Target: GCN5-related N-acetyltransferase from Microcella alkaliphila.

Target sequence: MTYEVRTATAGDATVPTQRIAVAERDAEIIGFASSGPPLDESDRATGAGRQLYTLYVLAEHHGTGIGQQLLDAVVTDEDDTVRWVAKRNPRAQAFYRRNGFRFDGTVKPDDRVPTFLEARMVRIAE

Starting minibinder: SRLIIDFNHPDPKDLPQLDIEIIRQIIKMFKERGNDRLLRSFRRFIKAVFKALKEEFPDFDFDFDEIFRRLFGE

Modelled complex:
Amino acid sequence: MTYEVRTATAGDATVPTQRIAVAERDAEIIGFASSGPPLDESDRATGAGRQLYTLYVLAEHHGTGIGQQLLDAVVTDEDDTVRWVAKRNPRAQAFYRRNGFRFDGTVKPDDRVPTFLEARMVRIAE
Amino acid sequence: SRLIIDFNHPDPKDLPQLDIEIIRQIIKMFKERGNDRLLRSFRRFIKAVFKALKEEFPDFDFDFDEIFRRLFGE
């Protein structure tokens, strides 16, 4: 199975900017990811300079390495990175843990659906 | 099919706007390159993403159908 990851950067070249990557196979889009500066003061307070905003992959393409390639396209090994993940999404949690993210102990309920909990994960660059 | 759905929720009221803005940037990129086939594929992909979000998060008050129509000019 073959696919390509395409990237795009928006913003000022001298300031940390948003990165966007799109994955395609046989001219069909099967995933995308994005990263950029932390959106919230509490996330900036972790010391992380980057936040993984989105990572979507169609379910039939899970386990093919495309999620890893999308992540690598938008987050480098020099980025201290923060990611919030749903507590009821164990597949995503396992993927991020495998990629060096660790829970920092922060859990937050959603303002609109309080039973929906998210946990923050952080990856520290080597 | 089920997507890997990861929301970043430090401020949940901003999350759909952030994802929408990223999606708009991708749409703009494909339109500027004149790549109609990939734009149509991206439209199908985003429709699948919004369906999965509606199924996974039925209690959220976002009108994904209207957001989809605004994104693709329908």
């Amino acid at each position: 199975m073959t696919y390509e990851v395409r990237t795009a950067t928006a913003g000022d070249a001298t300031v940390p900017t948003q990165r966007i990557a799109v994955a395609e196979r046989d001219a069909e889009i099967i995933g995308f990811a994005s990263s950029g500066p932390p959106l919230d003061e509490s996330d900036r307070a972790t010391g992380a300079g980057r936040q993984l905003y989105t990572l979507y992959v169609l379910a039939e393409h899970h386990g093919t390495g495309i999620g890893q390639q999308l992540l690598d396209a938008v987050v480098t090994d020099e980025d201290d990175t923060v990611r919030w993940v749903a507590k009821r999404n164990p597949r995503a949690q396992a993927f991020y843990r495998r990629n060096g993210f660790r829970f920092d102990g922060t859990v937050k309920p959603d303002d609109r659906v309080p039973t929906f909990l998210e946990a923050r994960m952080v990856r520290i660059a080597e | 099919s089920r997507l890997i759905i990861d929301f970043n929720h430090p401020d949940p009221k901003d999350l759909p706007q952030l994802d929408i803005e990223i999606i708009r940037q991708i749409i703009k990129m494909f339109k500027e390159r004149g790549n109609d086939r990939l734009l149509r594929s991206f439209r199908r992909f985003i429709k699948a993403v919004f369906k999965a979000l509606k199924e996974e998060f039925p209690d959220f008050d976002f009108d994904f159908d209207e957001i989809f129509r605004r994104l693709f000019g329908e």

All structures and binding effects here were predicted by computation, and none was measured experimentally.

## Variant 1

F to Y at position 42 and A to Y at position 48 were predicted to be tolerated. Binder Y42 leaned on target I29 as the phenylalanine had, while Y48 found no lasting partner. The extra bulk apparently added little, and the starting design remained the current lead.

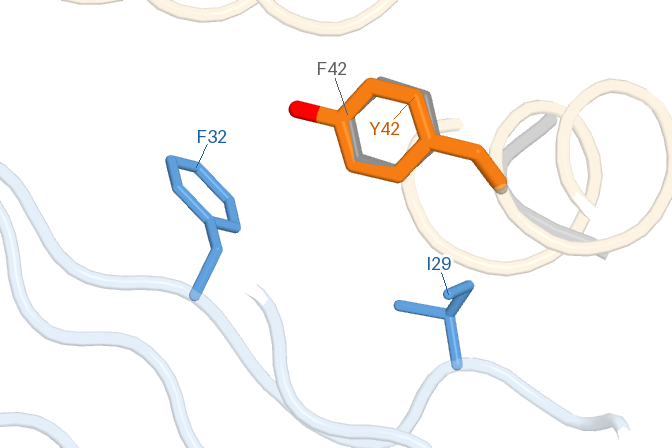
F to Y at position 42, with the old side chain gray, the new one orange and target I29 and F32 blue. The close-ups each come from a single predicted structure, whose polar contacts are dashed; the text counts only contacts that most of the models share.

## Variant 2

With L to V at position 3 and L to K at position 38, the binder was predicted to bind more tightly. V3 only grazed target L58, where the leucine had rested. In helix 3, K38 gave up target A27 but formed a salt bridge with target E24. A positive charge plausibly suited this acidic neighbor, although neither edit was tested alone. This variant became the current lead.

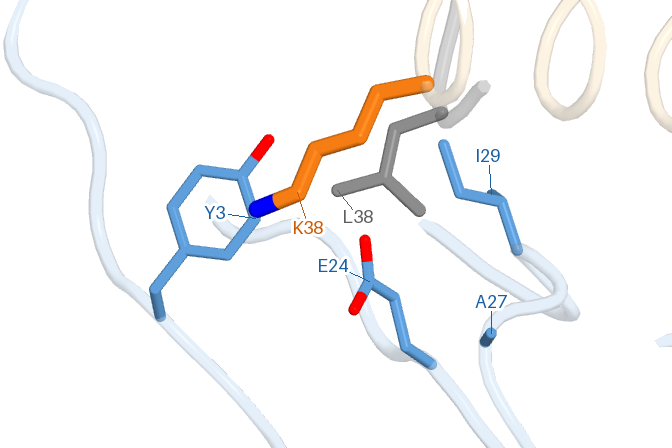
L to K at position 38, with target E24, A27 and I29.

## Variant 3

R to A at position 2, N to R at position 8 and K to F at position 38 were predicted to be severely damaging. The salt bridges from positions 2 and 38 to target E60 and E24 disappeared, as did the hydrogen bonds from position 8 to target Y53 and R83. Nonpolar contact between F38 and target V22 and I29 apparently could not compensate.

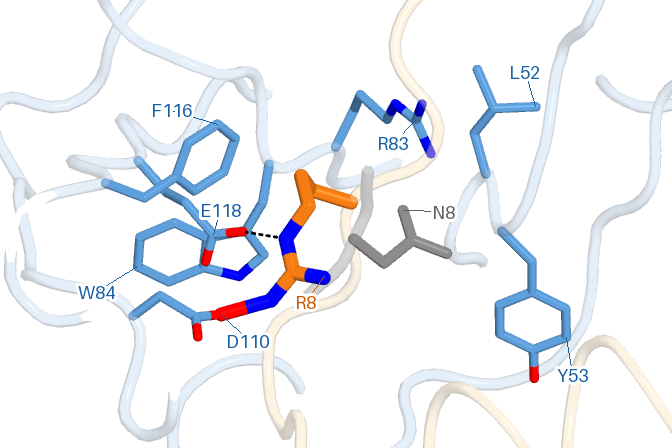
N to R at position 8, with target Y53, R83, W84 and E118.

## Variant 4

F to L at both positions 30 and 45 left predicted binding essentially unchanged. L30 still met target I29. L45 kept target I29 through F32 and L58 but lost Y56, while binder F42 and I46 gained contact with target F32, possibly making up for the smaller side chain. The edits were not kept.

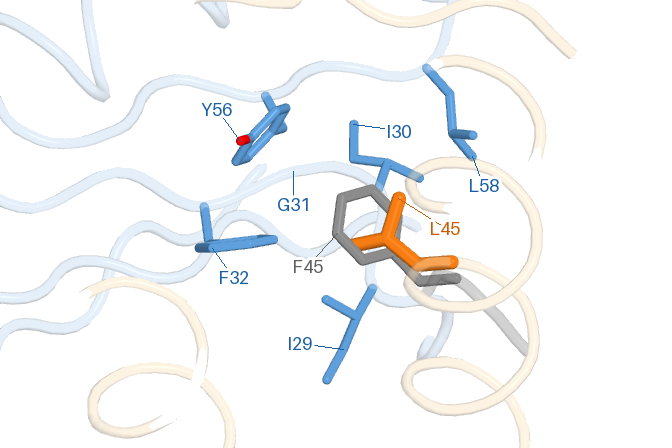
F to L at position 45, with target I29 through F32, Y56 and L58.

## Variant 5

A variant with P to A at position 12, R to Q at position 37 and F to I at position 45 was predicted to bind more weakly. A12 lost target R112, I45 lost target G31, and position 37 stayed peripheral. The binder also shifted, separating its I22 from target F32. Beta-branched isoleucine may have fitted the target strands less well than a flat ring.

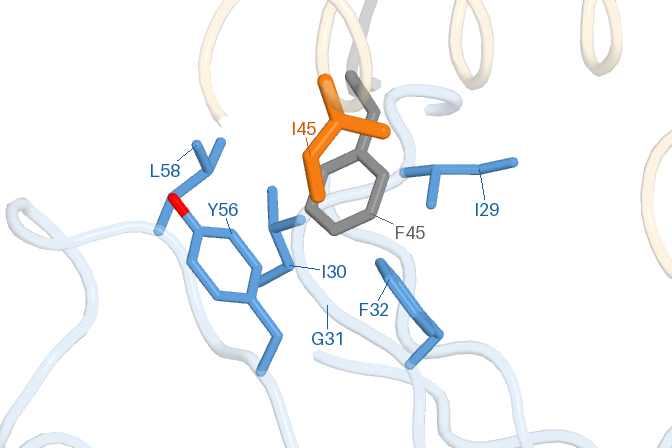
F to I at position 45, with target I29 through F32, Y56 and L58.

## Variant 6

K to W at position 13, D to H at position 19 and R to N at position 44 were together predicted to be damaging. W13 stayed against target R112 without the former charge repulsion. H19 kept a hydrogen bond to target Y56 but no longer nestled against it. N44 lost the salt bridge to target E28, a plausible cause of the decline.

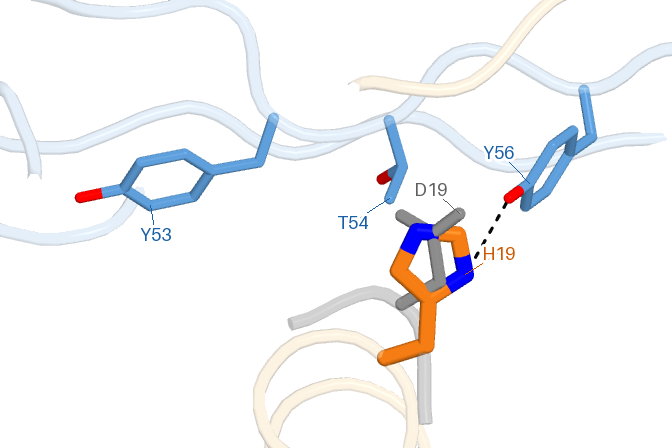
D to H at position 19, with target Y53, T54 and Y56.

## Variant 7

I to A at position 5, D to E at position 6 and F to A at position 57 were predicted to be tolerated. In a shifted pose, A5 lost target Y56 and N89, and A57 lost target F116 and only skimmed R88. E6 preserved the salt bridge to target R83 and added a hydrogen bond to Y96, perhaps offsetting those losses. The current lead stood.

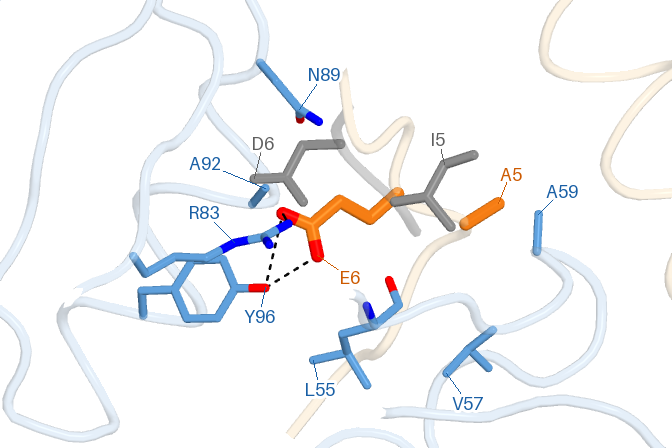
D to E at position 6 and I to A at position 5, with target R83, N89, A92 and Y96.

## Variant 8

After R to M at position 2 and F to W at position 45, the binder was predicted to bind much more weakly. M2 traded the salt bridge with target E60 for contact with H62 and R91. W45 kept the phenylalanine's partners and added hydrogen bonds to the backbone of target I29 and I30, while binder N8 lost its bond to target Y53. The contacts did not readily explain so large a drop.

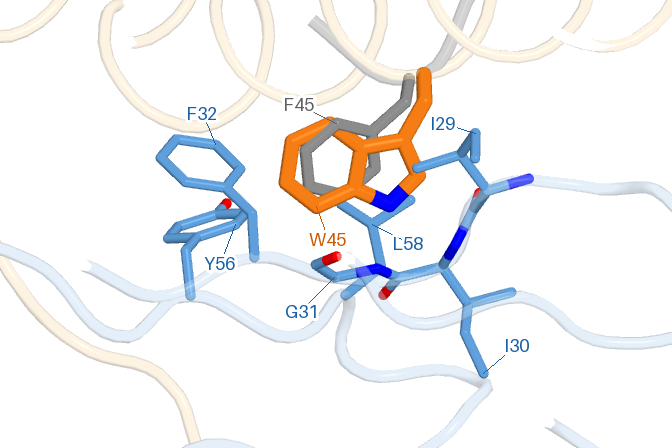
F to W at position 45, with target I29 through F32, Y56 and L58.

## Variant 9

R to V at position 2 with V to W at position 3 was predicted to be damaging. Neither new side chain held on to the target, and the salt bridge to target E60 was gone. The binder moved, and its helix 2 lost contacts with target F32 and Q18, suggesting that the cost extended beyond the edited loop.

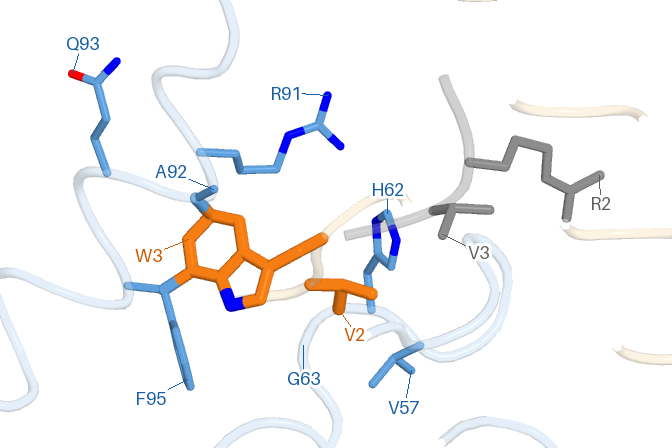
R to V at position 2 and V to W at position 3, with the old binder overlaid on the new pose and target V57, H62 and R91.

## Variant 10

P to R at position 10, K to D at position 13 and F to W at position 57 were predicted to be advantageous. As the pose shifted, W57 kept target R88 and F116 and also reached A86 and N89. D13 had no stable partner, but the edit removed a positive charge beside target R112. Position 10 stayed marginal. The broader ring and the relieved repulsion may both have helped, and all three edits entered the current lead.

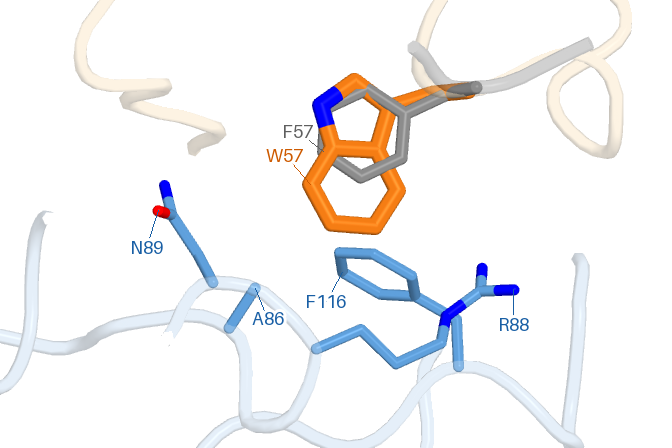
F to W at position 57, with target A86, R88, N89 and F116.

## Variant 11

H to T at position 9 and P to F at position 12 were predicted to be neutral. Both positions had been largely free of the target. T9 now hydrogen-bonded to target E118 and F12 lay against target D110, yet these contacts brought no evident benefit, and the edits were set aside.

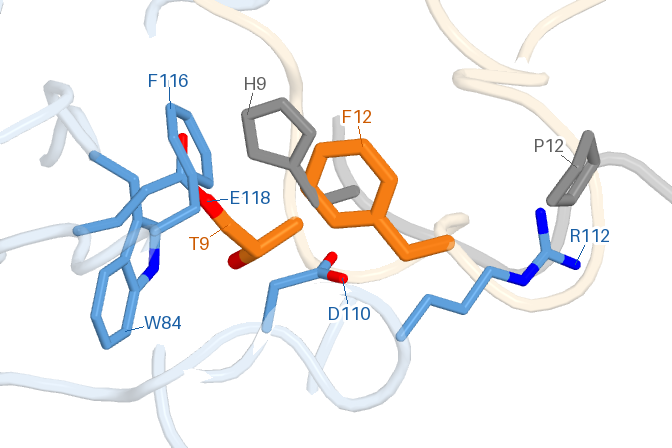
H to T at position 9 and P to F at position 12, with target D110, R112 and E118.

## Variant 12

The combination of I to G at position 5, F to M at position 7, P to F at position 12 and I to T at position 22 was predicted to bind more tightly. The first three positions went from glancing contact to none that persisted. T22 retained the isoleucine's contacts with target I20, F32 and S34 and added hydrogen bonds to Q18 and S34, so threonine seemed suited to this partly polar patch.

The binder also repositioned, bringing its P16 and Q17 onto target F116 as its N-terminal residues lost contacts. No single edit could be credited, and all four were carried into the current lead.

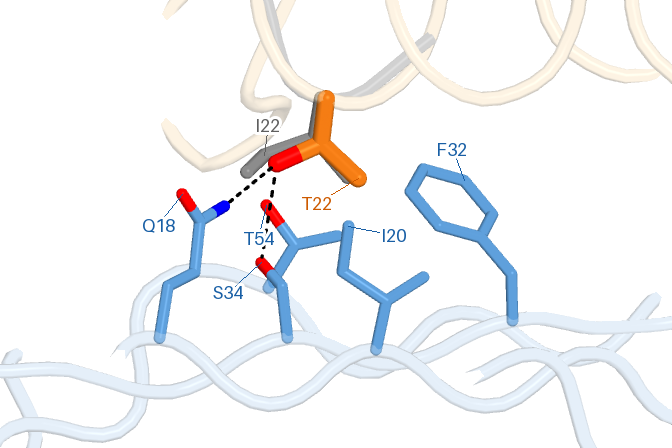
I to T at position 22, with target Q18, I20, F32 and S34.

## Variant 13

N to D at position 8, H to T at position 9 and D to L at position 19 were predicted to be highly damaging. Previously unengaged, positions 8 and 9 formed hydrogen bonds to the target, though D8 sat near the like charge of target E118. L19 met target F32 in place of Y53 and T54, and binder P16 and Q17 left target F116. The altered pose may have sacrificed more useful contacts than it gained.

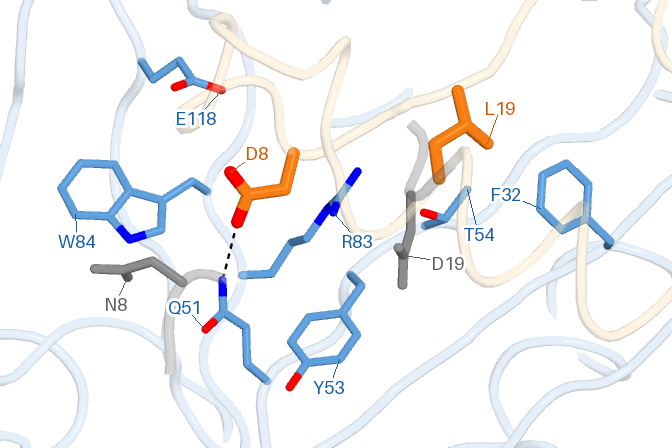
N to D at position 8 and D to L at position 19, with the old binder overlaid on the new pose and target F32, Y53, T54 and E118.

## Variant 14

R to Y at position 2, N to D at position 8 and H to T at position 9 were predicted to be tolerated. None of these positions engaged the target steadily before or after, and the current lead was retained. Because D8 and T9 were shared with variant 13, the result pointed to L19 as the likely problem there.

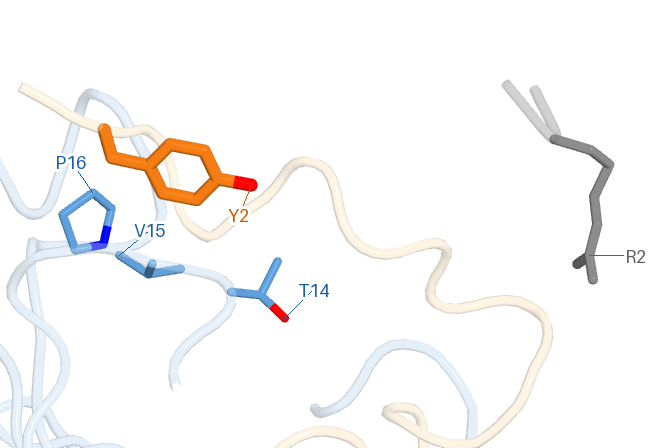
R to Y at position 2, with the old binder overlaid on the new pose and target T14, V15 and P16.

## Variant 15

With P to F at position 16, Q to N at position 25 and F to L at position 45, the design was predicted to bind more weakly. The pose changed, and F16 lost the proline's hold on target D110 and F116. N25 kept the hydrogen bond to target Q18 but exchanged I20 for A10, while L45 lost target I30, G31 and Y56. Leucine at 45 had been tolerated in variant 4, so the other edits or the changed setting probably mattered.

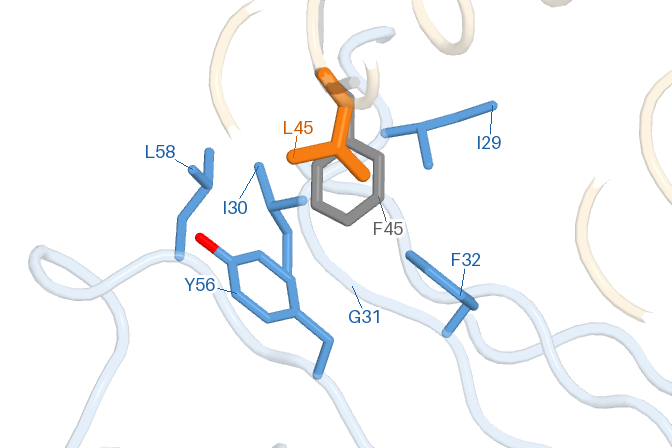
F to L at position 45, with target I29 through F32, Y56 and L58.

## Variant 16

D to E at position 13, Q to M at position 17 and A to V at position 52 were predicted to be damaging. Binder Q17 had hydrogen-bonded to target R83, E118 and the W84 backbone. Methionine lacks that amide and made no stable contact, the likeliest source of the loss. In the shifted pose E13 reached target L55 and V57, and position 52 still only brushed target Y56.

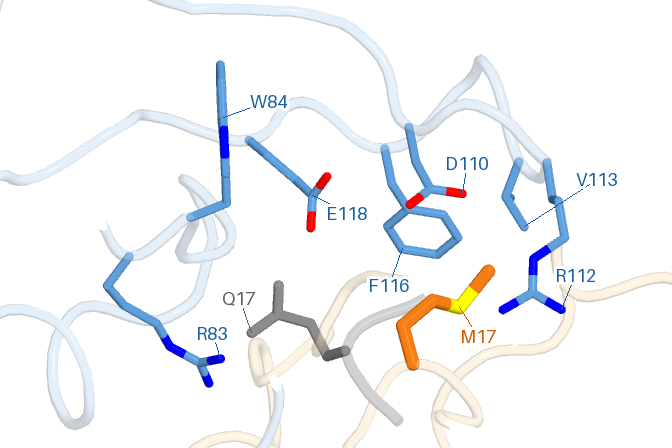
Q to M at position 17, with target R83, W84, F116 and E118.

## Variant 17

A variant carrying K to W at position 38, R to H at position 44 and F to W at position 45 was predicted to bind far more weakly. It could not be placed reliably on the target, so its contacts were unknown. Possible causes were removing the arginine that paired with target E28 and crowding helix 3 with large rings.

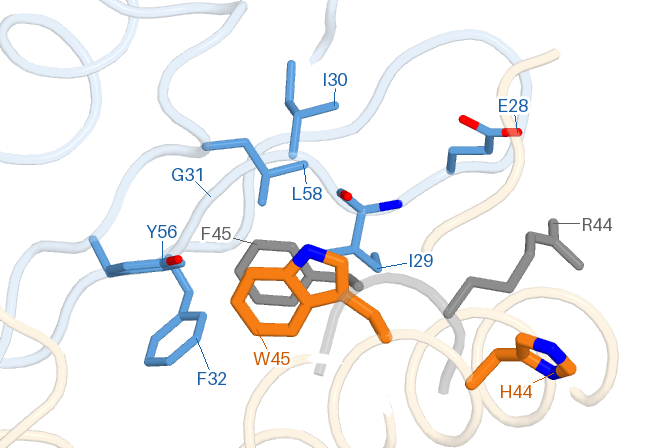
F to W at position 45 and R to H at position 44, with target E28 through F32, Y56 and L58.

## Variant 18

I to V at position 4 and H to T at position 9 made little difference to predicted binding. Neither position had a lasting target partner in either design, which fitted the result, although the pose moved and binder D59 lost its hydrogen bond to target T115. The edits were not adopted.

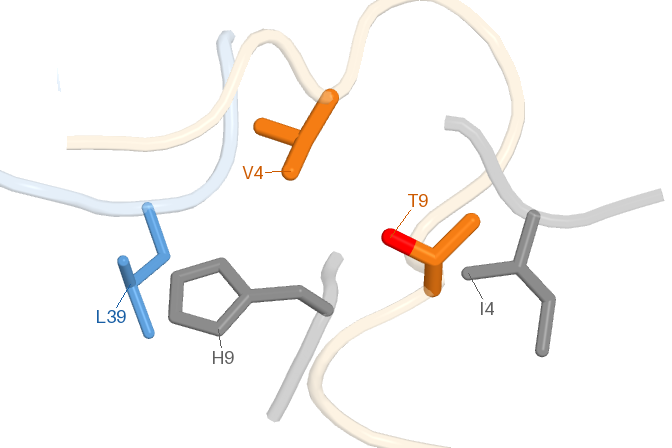
I to V at position 4 and H to T at position 9, with the old binder overlaid on the new pose and target L39.

## Variant 19

D to Y at position 11, F to A at position 42 and V to I at position 49 were predicted to be strongly damaging. Position 11 remained peripheral and I49 still met target Y56, but A42 scarcely reached target I29. The binder shifted, and its L18, D19 and W57 lost contacts. Since tyrosine had been tolerated at 42, removing the ring may have undermined the seating of helix 3.

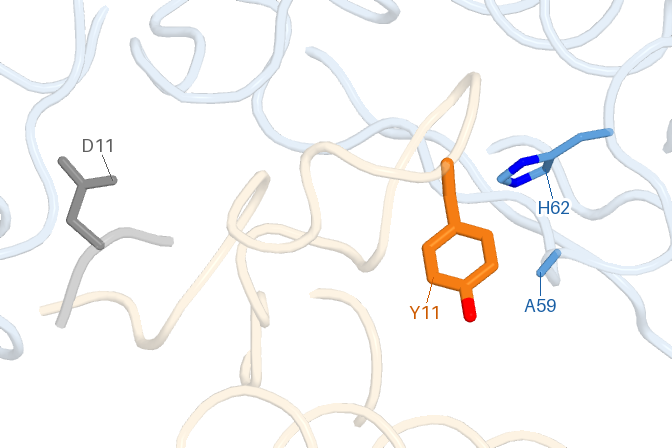
D to Y at position 11, with the old binder overlaid on the new pose and target A59 and H62.

## Final design

Variant 12, which included the edits from variants 2 and 10, was the best overall and was predicted to bind much more tightly than the starting design.

Final sequence: SRVIGDMNHRDFDDLPQLDIETIRQIIKMFKERGNDRKLRSFRRFIKAVFKALKEEWPDFDFDFDEIFRRLFGE

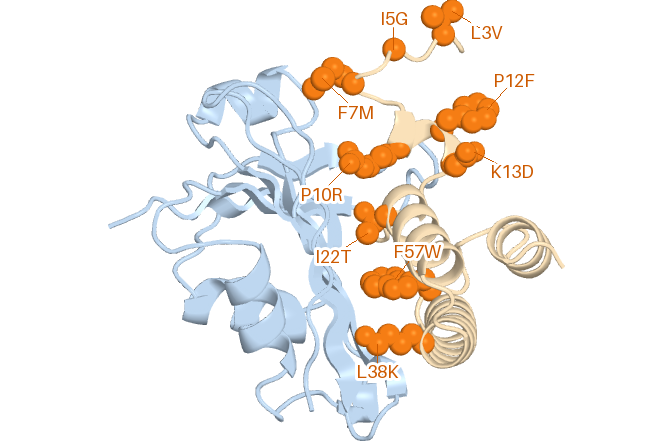
The final complex, with the target pale blue, the binder pale orange and side chains that differ from the start as orange spheres.

## What the predictions favored

The predictions favored a hydrophobic binder face over the target strands bearing I20, I29, F32 and Y56. Binder L18, I23, I26, F30, F42, F45 and V49 supplied it, with F45 spanning the widest area. Polar partners bordered this face: T22 and Q25 for target Q18, and S41 and R44 for target E28. Lysine at 38 arrived with a predicted gain, but its salt bridge to target E24 did not persist in the final pose.

Around target F116, the favored binder had proline at 16, a hydrogen-bonding glutamine at 17 and a broad aromatic ring at 57. Binder D59 paired with target R88, while F60 and F62 covered target V113, though these three were never edited. The first thirteen binder residues ended without steady contacts, and several accepted substitutions in that pose.

Because edits always came in groups, the cautions are inferences. The predictions argued against nonpolar replacements for binder Q17 or D19, alanine at 42, loss of the positive charge at 44 and tryptophan at 45.